# Designing a helical minibinder against a replisome organizer

A tyrosine stands out on one helix of the target, a replisome organizer (or possibly one domain of it). Glutamates lie on one side of it, and a mostly nonpolar stretch leading to a loop lies on the other. A 90-residue minibinder was modelled against this surface and edited in successive trials, each compared with the baseline, the best design up to that point. Every structure and every effect on binding described here was predicted by computation, and none was measured.

Target sequence: MAEYRPVYTNFWEDSKVLDDMTPEDRYFMLYLLTNTHTNMAGCYEVSKRIISNETGYTIETVEKLLDRFENILKLVKYSKETKEILVLNWYKYNWTSSDKVKVRIEADIESIKCDEFKEYLNTVCIPYKYGIDTVSDEEKIYPIDTVSIRYAYN

Starting binder: WREYLEKMAELIEELYEEVENGTLTVEKSREFREQFVQLMQFFLKELKEEEEEGKINHKTVKKAKKILKILLRIFISLIPAWFRRKRDSQ

Here is the predicted structure of the unmutated complex.
């Protein structure tokens, strides 16, 4: 269990955050990134009732926010059957090259109950797992000029 | 090693068709992924061996790996397209 979960300060500079997110969206996103149920894979079990209790929103509001995040903002997928949330692009933001972190990510992926979410993560982790850099040369040219979190690749 | 790149490209085309036609399943996605990774590993192994044996030069190795990176980027991009598919999208 992690005692804290860092969020880059450039979260507040991300164009999707600035242009597309309401204040409520920005609270809900921060909740999804920092709650005690999070893991290293970015897919974790959390019921709507638990989300409601922890955020202070009603169940109805949680359902509307999840629907908005899934279908309008396209930042998450939620599985009603397994009560799992998949935070899209978590791997781009939170994964590092540490061997210990890689082992933990693989273990967290293996514990996923929703087969679709597991398959998604197994696929997007290929560059990370095999050390193959798929970032374009243009992005490499300006790595320190971009402090942004990469939400835009969905 | 060129053969492996060609087979990876063919696999991408097959995956693309499944995504566009809405026929992709989790099991098929796993099969595509496992095949792609296997081809990628064979490609990298053969490329390394041929370079060590002097059969290909460093410029050729760099070009071949650049092509792999492009193919891999395309392959992994198809899964978000699959997730964009809702019951009412086709």
């Amino acid at each position: 269990m992690a005692e804290y979960r860092p969020v880059y300060t450039n979260f507040w500079e991300d164009s999707k955050v600035l242009d597309d997110m309401t204040p409520e969206d920005r609270y809900f996103m921060l909740y999804l990134l920092t709650n005690t149920h999070t893991n290293m894979a970015g897919c974790y079990e959390v019921s709507k009732r638990i989300i409601s209790n922890e955020t202070g929103y009603t169940i109805e509001t949680v359902e509307k926010l999840l629907d908005r995040f899934e279908n309008i903002l396209k930042l998450v997928k939620y599985s009603k059957e397994t009560k799992e949330i998949l935070v899209l692009n978590w791997y781009k933001y939170n994964w590092t090259s540490s061997d210990k972190v890689k082992v933990r990510i693989e273990a967290d992926i293996e514990s996923i109950k929703c087969d679709e979410f597991k398959e998604y993560l197994n696929t997007v982790c290929i560059p990370y797992k095999y050390g193959i850099d798929t970032v374009s040369d243009e992005e490499k040219i300006y790595p320190i000029d971009t402090v942004s979190i990469r939400y835009a690749y969905n | 090693w060129r053969e492996y790149l060609e087979k990876m490209a063919e696999l991408i085309e097959e995956l693309y068709e499944e995504v566009e036609n809405g026929t992709l399943t989790v099991e098929k996605s796993r099969e595509f992924r496992e095949q792609f990774v296997q081809l990628m590993q064979f490609f990298l192994k053969e490329l390394k061996e041929e370079e060590e044996e002097g059969k290909i030069n460093h410029k050729t190795v760099k070009k071949a790996k650049k092509i792999l990176k492009i193919l891999l980027r395309i392959f992994i991009s198809l899964i978000p397209a699959w997730f964009r598919r809702k019951r009412d999208s086709q």

In the starting model, the binder's helix 2 ran from the target's Asp115 to its Tyr130 and Ile132. Helix 3 ran back alongside, from the target's Thr134 to its Tyr120 and Lys77. In every contact below, the residue being replaced is the binder's and its partners are the target's.

## Trial 1: V37M, M40F, F83N

On helix 2, Val37 and Met40 both rested against the target's Ile126 and Tyr130, with Met40 also reaching Ile132. Phe83, on helix 3, lay against Lys77, Glu116 and Tyr120. Making V37M, M40F and F83N together weakened predicted binding.

The binder shifted on the target. Met37 kept the valine's partners, but Phe40 lost Ile126 and Asn83 only grazed Lys77. Exchanging a broad aromatic ring for a small amide was a plausible cause, though the other replacements may have contributed.

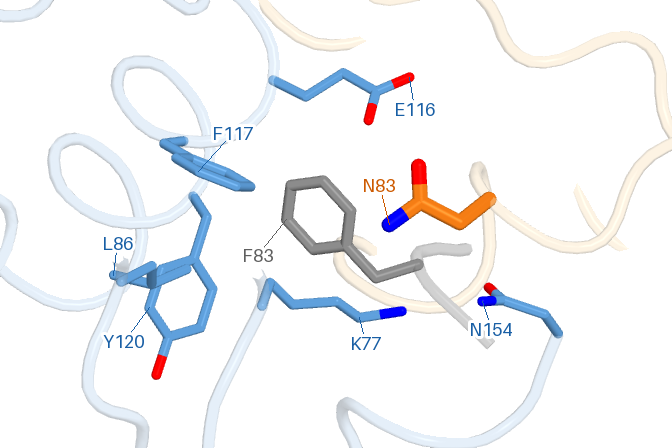
F83N near the target's Lys77, Glu116 and Tyr120, with the old side chain in gray, the new one in orange and target residues in blue. Only one of the repeated predictions is pictured each time, with dashes for its possible hydrogen bonds; only those that persist from model to model count as bonds in the text.

## Trial 2: R33T, L44N, L72I

Arg33, on helix 2, formed a salt bridge with the target's Glu119 and lay along Asn122, Thr123 and Ile126. Leu44 just brushed Ile132, while Leu72, on helix 3, sat against Ile126, Pro127, Ile132 and Thr134. Compared with the baseline, R33T, L44N and L72I produced much looser predicted binding.

Thr33 hydrogen-bonded to Thr123 but had neither the charge nor the reach of arginine, and the binder's Ser29 and Arg30 lost their hydrogen bonds to Glu119. Asn44 made no lasting contact, and Ile72 gave up Ile126. I suspected the lost salt bridge most.

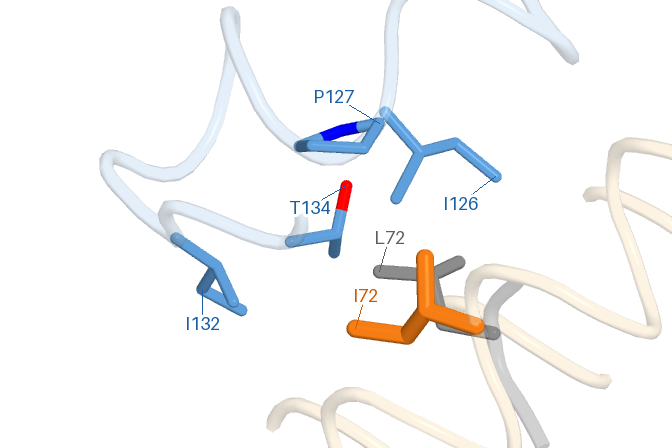
L72I beside the target's Ile126, Pro127, Ile132 and Thr134.

## Trial 3: R30S, L72A, I79V

Arg30 hydrogen-bonded to the target's Glu119 through its backbone. Leu72 occupied the patch around Ile126 and Ile132, and Ile79, further along helix 3, touched Tyr120 and Thr123. With R30S, L72A and I79V introduced, the computed affinity held about steady.

Ser30 kept the backbone bond, and Val79 kept both partners. Ala72 fell out of contact, but the binder's Leu68 moved against Ile132 and its Phe75 against Ile126, perhaps making up for the missing leucine.

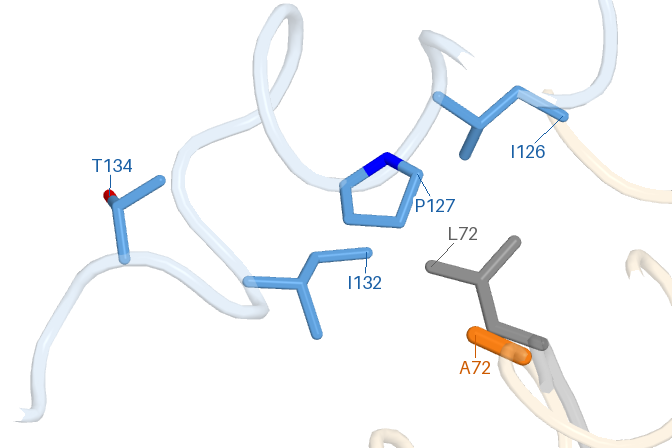
L72A with the target's Ile126, Pro127, Ile132 and Thr134.

## Trial 4: V26D, L68A, R73K

Val26, early in helix 2, lay against the target's Asp115 and Glu116. On helix 3, Leu68 skimmed Ile132, and Arg73 touched Ser136 and hydrogen-bonded to the backbone of Thr134. The V26D, L68A, R73K variant lost a great deal of predicted affinity.

The binder could not be placed reliably, so there were no new contacts to read. An aspartate facing the target's carboxylates might well have been repelled, but that replacement was not tested alone.

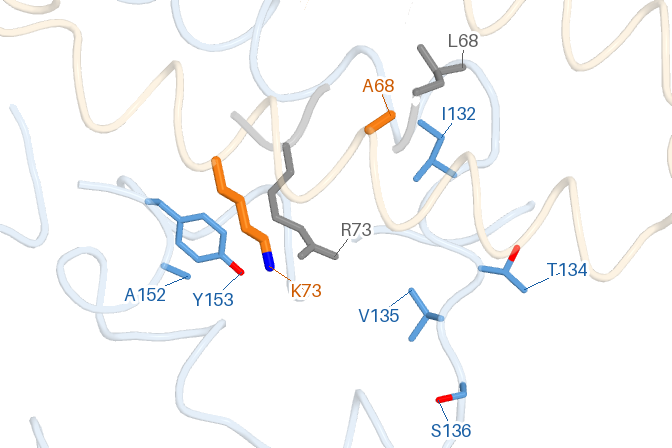
R73K and L68A near the target's Ile132, Thr134 and Ser136.

## Trial 5: V26R, K86Y

V26R put a positive charge where valine had touched the target's Asp115 and Glu116. K86Y replaced a lysine in the binder's tail loop that had no regular partner. In silico, the pair lowered affinity for the target.

Arg26 did form a salt bridge with Glu116, and Tyr86 leaned on the same glutamate. However, the contact with Asp115 went, as did the hold of the binder's Ser29 and Arg30 on Glu119. The long arginine may have unseated this end of the helix, costing more than its charge earned.

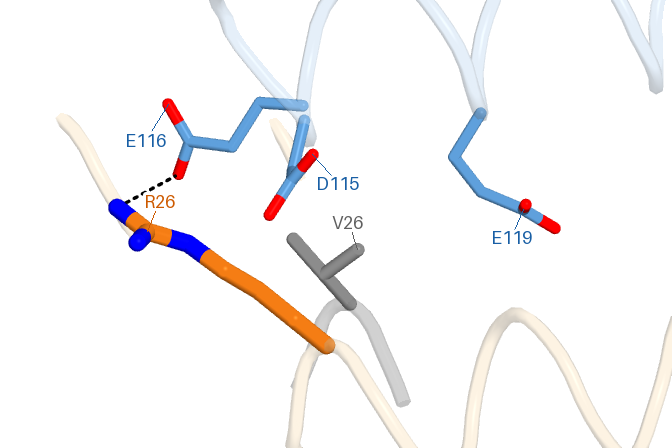
V26R facing the target's Asp115, Glu116 and Glu119.

## Trial 6: V26I, V37P, Q41Y

These replacements all fell on helix 2, where Val26 met the target's Asp115 and Glu116, Val37 met Ile126 and Tyr130, and Gln41 met Tyr130. With V26I, V37P and Q41Y, the complex was predicted to form far less readily.

No dependable binding arrangement emerged. Proline lacks the backbone NH that a helix needs, so Pro37 probably distorted the binding face, obscuring any effect of the other replacements.

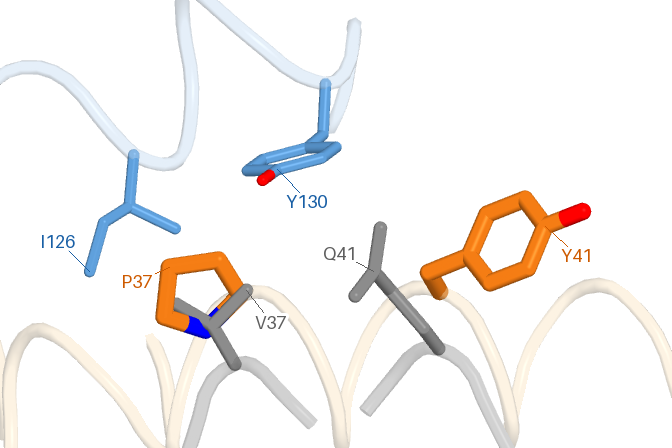
V37P and Q41Y near the target's Ile126 and Tyr130, with the variant superimposed on the earlier design's pose.

## Trial 7: R30G, Q41E, R73S

Arg30 offered its backbone to the target's Glu119, Gln41 rested on Tyr130, and Arg73 reached Ser136 and the backbone of Thr134. R30G, Q41E and R73S left predicted binding essentially as it was.

Gly30 kept the hydrogen bond without any side chain. Glu41 added a hydrogen bond to Tyr130, while Ser73 still touched Thr134 but no longer bonded to it. Either these changes offset each other or none mattered much.

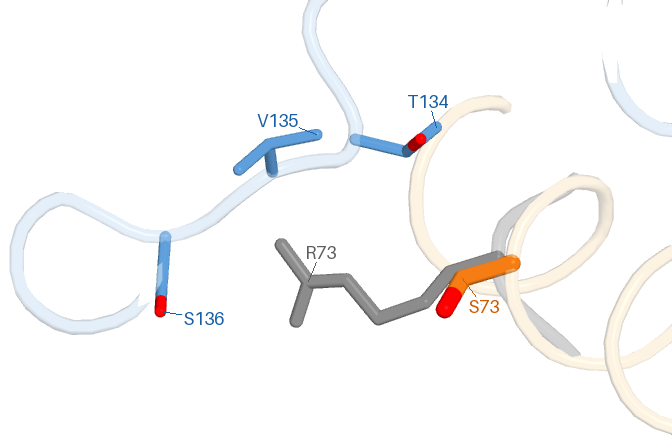
R73S next to the target's Thr134, Val135 and Ser136.

## Trial 8: R30H, R33A

R30H changed the residue whose backbone met the target's Glu119. R33A removed the side chain that paired with that glutamate and stretched across Asn122, Thr123 and Ile126. Relative to the baseline, the computed binding was far looser.

The prediction offered no trustworthy complex. Position 30 had already accepted serine and glycine, so losing Arg33 was the likelier cause, in keeping with trial 2.

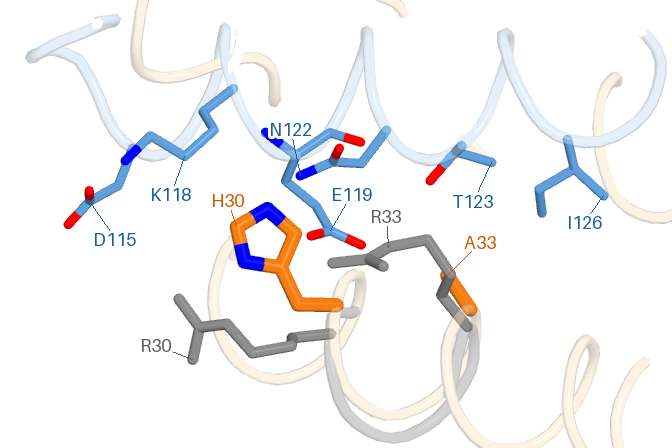
R33A and R30H near the target's Glu119, Asn122, Thr123 and Ile126, with the variant overlaid on the earlier design's pose.

## Trial 9: M40F, I76L

Met40 spanned the target's Ile126, Tyr130 and Ile132, and Ile76, on helix 3, sat against Thr123 and Pro127. Once M40F and I76L were introduced, the predicted affinity fell.

Phe40 again failed to touch Ile126, suggesting that a rigid ring fitted here less well than flexible methionine. Leu76 kept its partners, but the binder's Leu72 lost Pro127 and its Ile79 lost Tyr120, so either replacement could have disturbed the fit.

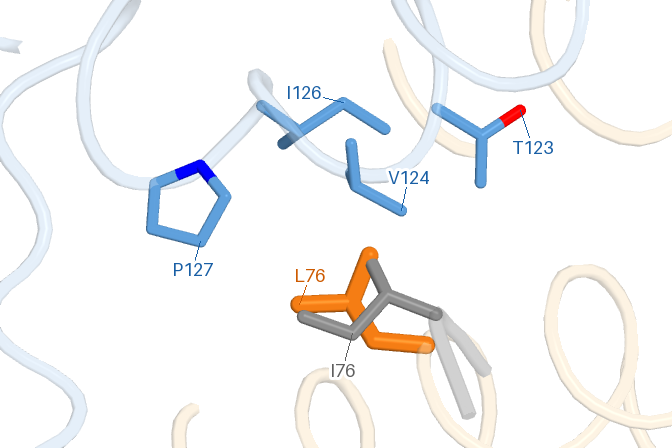
I76L against the target's Thr123, Val124, Ile126 and Pro127.

## Trial 10: S29A, K86L, D88S

Ser29, on helix 2, touched and hydrogen-bonded to the target's Glu119. Lys86 and Asp88, in the tail loop, had no persistent partners. The S29A, K86L, D88S variant gained predicted affinity and became the baseline, with all its replacements carried forward.

Ala29 stayed against Glu119, although the hydrogen bonds from positions 29 and 30 were gone. The binder's new Leu86 met Glu116, while Ser88 remained free. Nearby, the binder's Trp82 reached Glu119 and its Phe83 reached the target's Leu88. Better seating of this end of helix 3 may have explained the gain, though no single replacement could be credited.

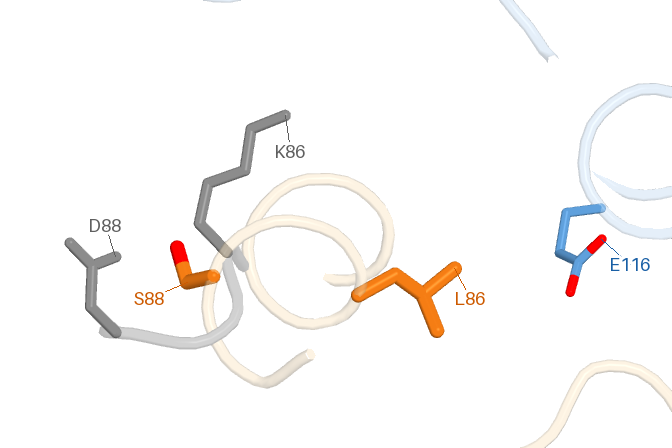
K86L and D88S near the target's Glu116, with the old binder superimposed on the new pose.

## Trial 11: R30N, Q41P, F83Y

Arg30 and Gln41 now only grazed the target's Glu119 and Tyr130, respectively. Phe83 nestled among the target's Lys77, Leu86, Leu88, Glu116, Phe117 and Tyr120, its backbone bonded to Lys77. R30N, Q41P and F83Y sharply lowered the modelled affinity.

The binder found no convincing position. Proline could have bent helix 2, and the tyrosine hydroxyl could have been unwelcome in a largely nonpolar pocket. The trial could not separate these explanations.

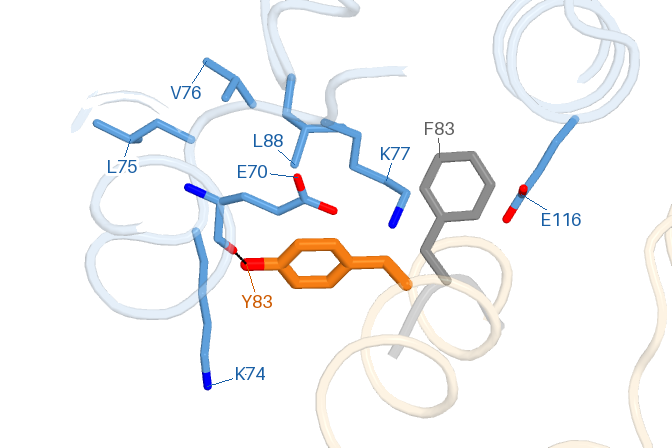
F83Y shown with the target's Lys77, Leu88 and Glu116.

## Trial 12: K69Y, W82K, R87K

On helix 3, Lys69 lightly touched the target's loop from Ile132 to Thr134, and Trp82 lay against Glu119. Arg87, in the tail, was unengaged. After K69Y, W82K and R87K, the complex was expected to form about as readily.

Tyr69 settled on Ile132, and Lys87 stayed free. Lys82 formed a salt bridge with Glu70, touched Lys77 and Phe117, and bonded to the backbone of Tyr78. Meanwhile the binder's Phe83 lost the target's Lys77 and Leu86, so one set of contacts seemed to have been traded for another.

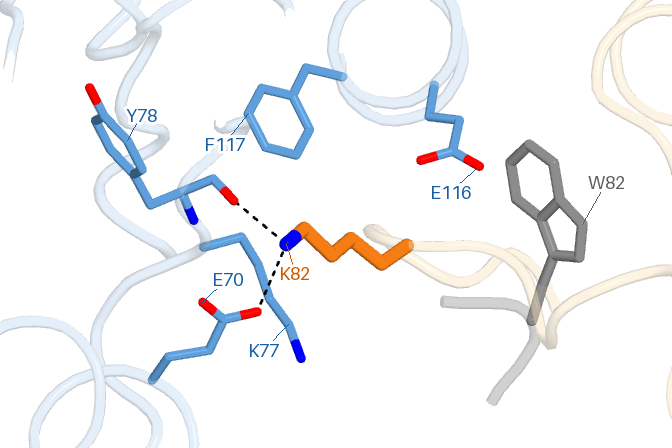
W82K near the target's Glu70, Lys77, Tyr78 and Phe117, with the old binder overlaid on the new pose.

## Trial 13: L68H, P80I

Both positions lay on helix 3. Leu68 was at the fringe of the target's Ile132, and Pro80 had no consistent contact in this baseline. L68H and P80I strengthened predicted binding, and both were carried forward into a new baseline.

His68 remained marginal, whereas Ile80 rested on Val124. The binder's Gln41 and Lys69 engaged Tyr130 and Ile132, respectively, although its Ile76, Ile79 and Trp82 each gave up a partner. Isoleucine offered nonpolar surface and probably a more regular helix, making P80I the likelier contributor, though it was not isolated.

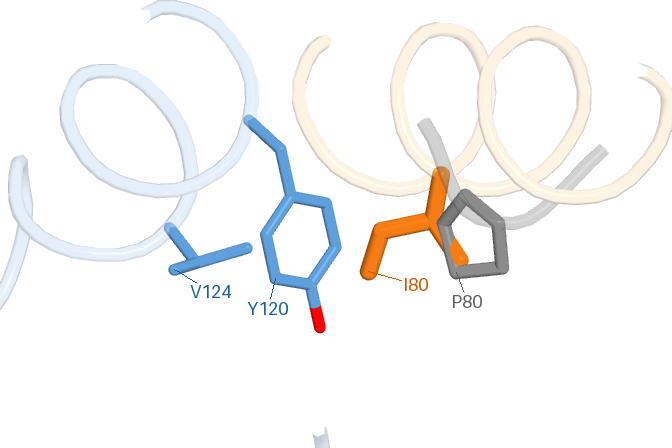
P80I beside the target's Tyr120 and Val124.

## Trial 14: Q41E, K69R, I74E

Gln41 lay on the target's Tyr130. Lys69 touched Ile132 and Asp133 and hydrogen-bonded to the latter's backbone, while Ile74, also on helix 3, stayed clear of the target. Set against the baseline, Q41E, K69R and I74E gave roughly equivalent predicted binding.

Glu41 again hydrogen-bonded to Tyr130, Arg69 kept only Ile132, and Glu74 found no partner. Polar bonds at this edge were probably worth little, since water competes for exposed groups.

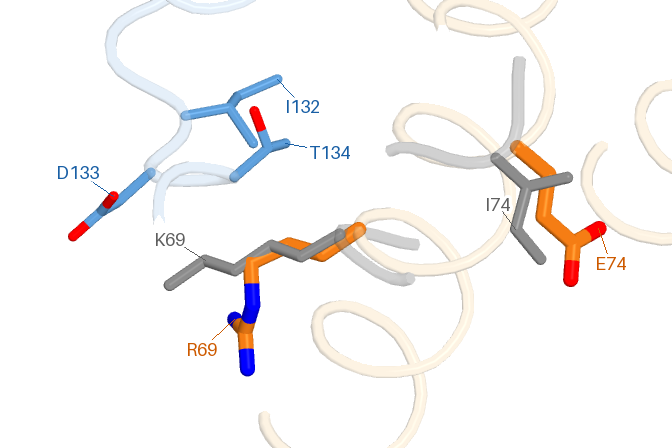
K69R and I74E with the target's Ile132, Asp133 and Thr134.

## Trial 15: R33F, F83K

Arg33 still paired with the target's Glu119, and Phe83 filled the pocket lined by the target's Leu86, Leu88, Phe117 and Tyr120. With R33F and F83K in place, the computed affinity dropped steeply.

No credible complex was obtained. The replacements took away the glutamate's counter-charge and put a charge where a ring had met nonpolar neighbours. Either might have been enough.

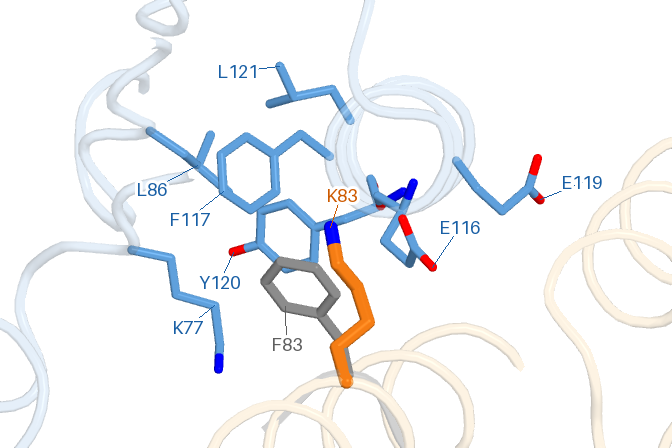
F83K among the target's Lys77, Leu86, Phe117 and Tyr120, with the variant placed on the earlier design's pose.

## Trial 16: I76T, I79L, F83M

Along helix 3, Ile76 touched the target's Val124 and Pro127, Ile79 touched Thr123, and Phe83 occupied its pocket. The I76T, I79L, F83M variant lost much of its predicted affinity.

Thr76 left its nonpolar partners for Thr123, which Leu79 also touched. Met83 made a backbone hydrogen bond to Lys77 but otherwise kept only Tyr120. On helix 2, the binder's Val26 and Ala29 slipped off Glu119. Poorer nonpolar packing at both 76 and 83 was a reasonable explanation.

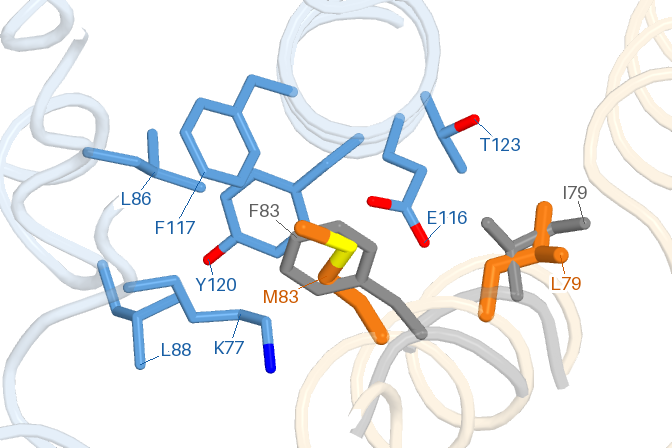
F83M and I79L near the target's Leu86, Leu88, Phe117, Tyr120 and Thr123.

## Trial 17: K69H, R73M, F83Y

Lys69 and Arg73 held the target's loop, the first at Ile132 and Asp133 and the second at Thr134. Phe83 sat against the target's Leu86, Leu88 and their neighbours. In the calculation, K69H, R73M and F83Y greatly lowered affinity.

His69 kept just the bond to the Asp133 backbone, and Met73 lost contact. Tyr83 hydrogen-bonded to the backbone of Glu116 and Phe117 and still touched Glu116 and Tyr120, but it left Lys77 and both target leucines. Positions 69 and 73 had tolerated other changes, so I inferred that the hydroxyl had probably drawn the ring out of its pocket.

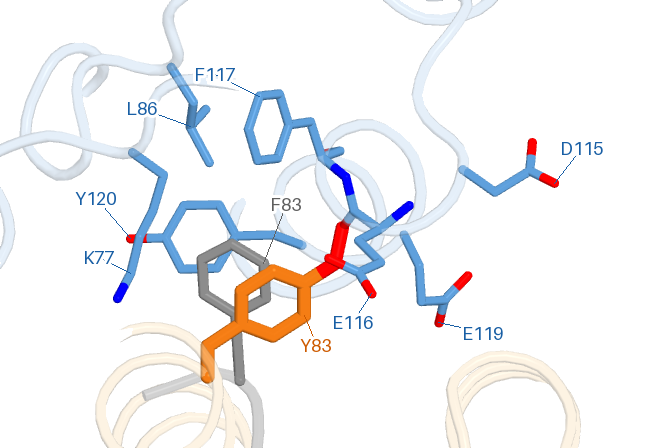
F83Y with the target's Lys77, Leu86, Glu116, Phe117 and Tyr120.

## Trial 18: E53S, K69R

Glu53, on helix 2, lay outside the interface, while Lys69 contacted the target's Ile132 and Asp133. With E53S and K69R, the complex was predicted to form about as readily as before.

Ser53 stayed out of contact, and Arg69 again kept Ile132 but lost Asp133. This supported the view that the hydrogen bond to Asp133 was dispensable.

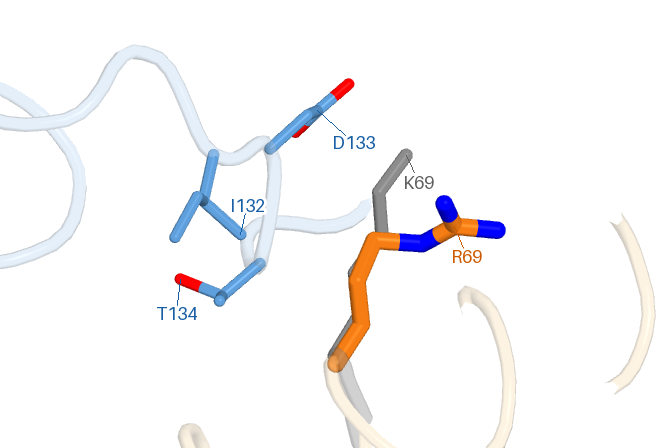
K69R beside the target's Ile132, Asp133 and Thr134.

## The final design

The best design came from trial 13 and carried S29A, L68H, P80I, K86L and D88S. Its interface was modelled with confidence, and its predicted binding was far stronger than that of the starting binder.

Final binder: WREYLEKMAELIEELYEEVENGTLTVEKAREFREQFVQLMQFFLKELKEEEEEGKINHKTVKKAKKIHKILLRIFISLIIAWFRRLRSSQ

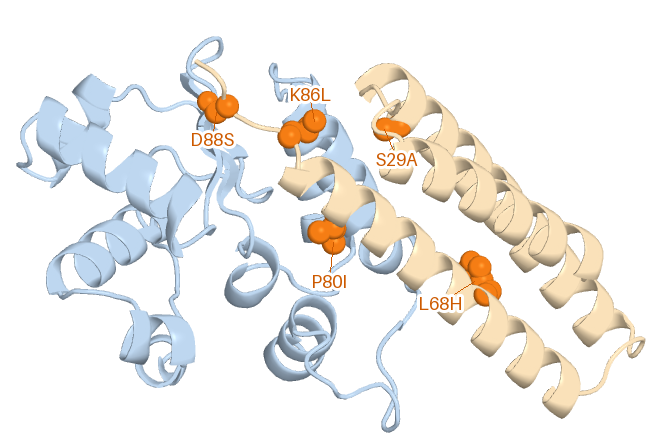
The final complex, with the target in pale blue, the binder in pale orange and side chains that differ from the start as orange spheres.

## What this target wants from a binder

The predictions favored arginine at binder position 33, paired with the target's Glu119, and phenylalanine at 83, seated among the target's Leu86, Leu88, Phe117 and Tyr120. Every variant that replaced either fared worse, although each also carried other edits.

Around these, the models favored nonpolar side chains of modest size: Val37 and a flexible Met40 over the target's Ile126 and Tyr130, and isoleucines at 76 and 80 against its Val124. The best design also had a compact Val26 and Ala29 near the target's acidic residues, and a leucine at 86 against its Glu116. Binder positions 30, 41, 69 and 73 were more forgiving, and even Leu72 could be trimmed when its neighbours filled in.

The predictions argued against proline within the binding helices, a charge at 26, phenylalanine at 40, and polar or charged groups at 83. New hydrogen bonds and salt bridges brought no predicted gain when they came at the expense of the existing fit.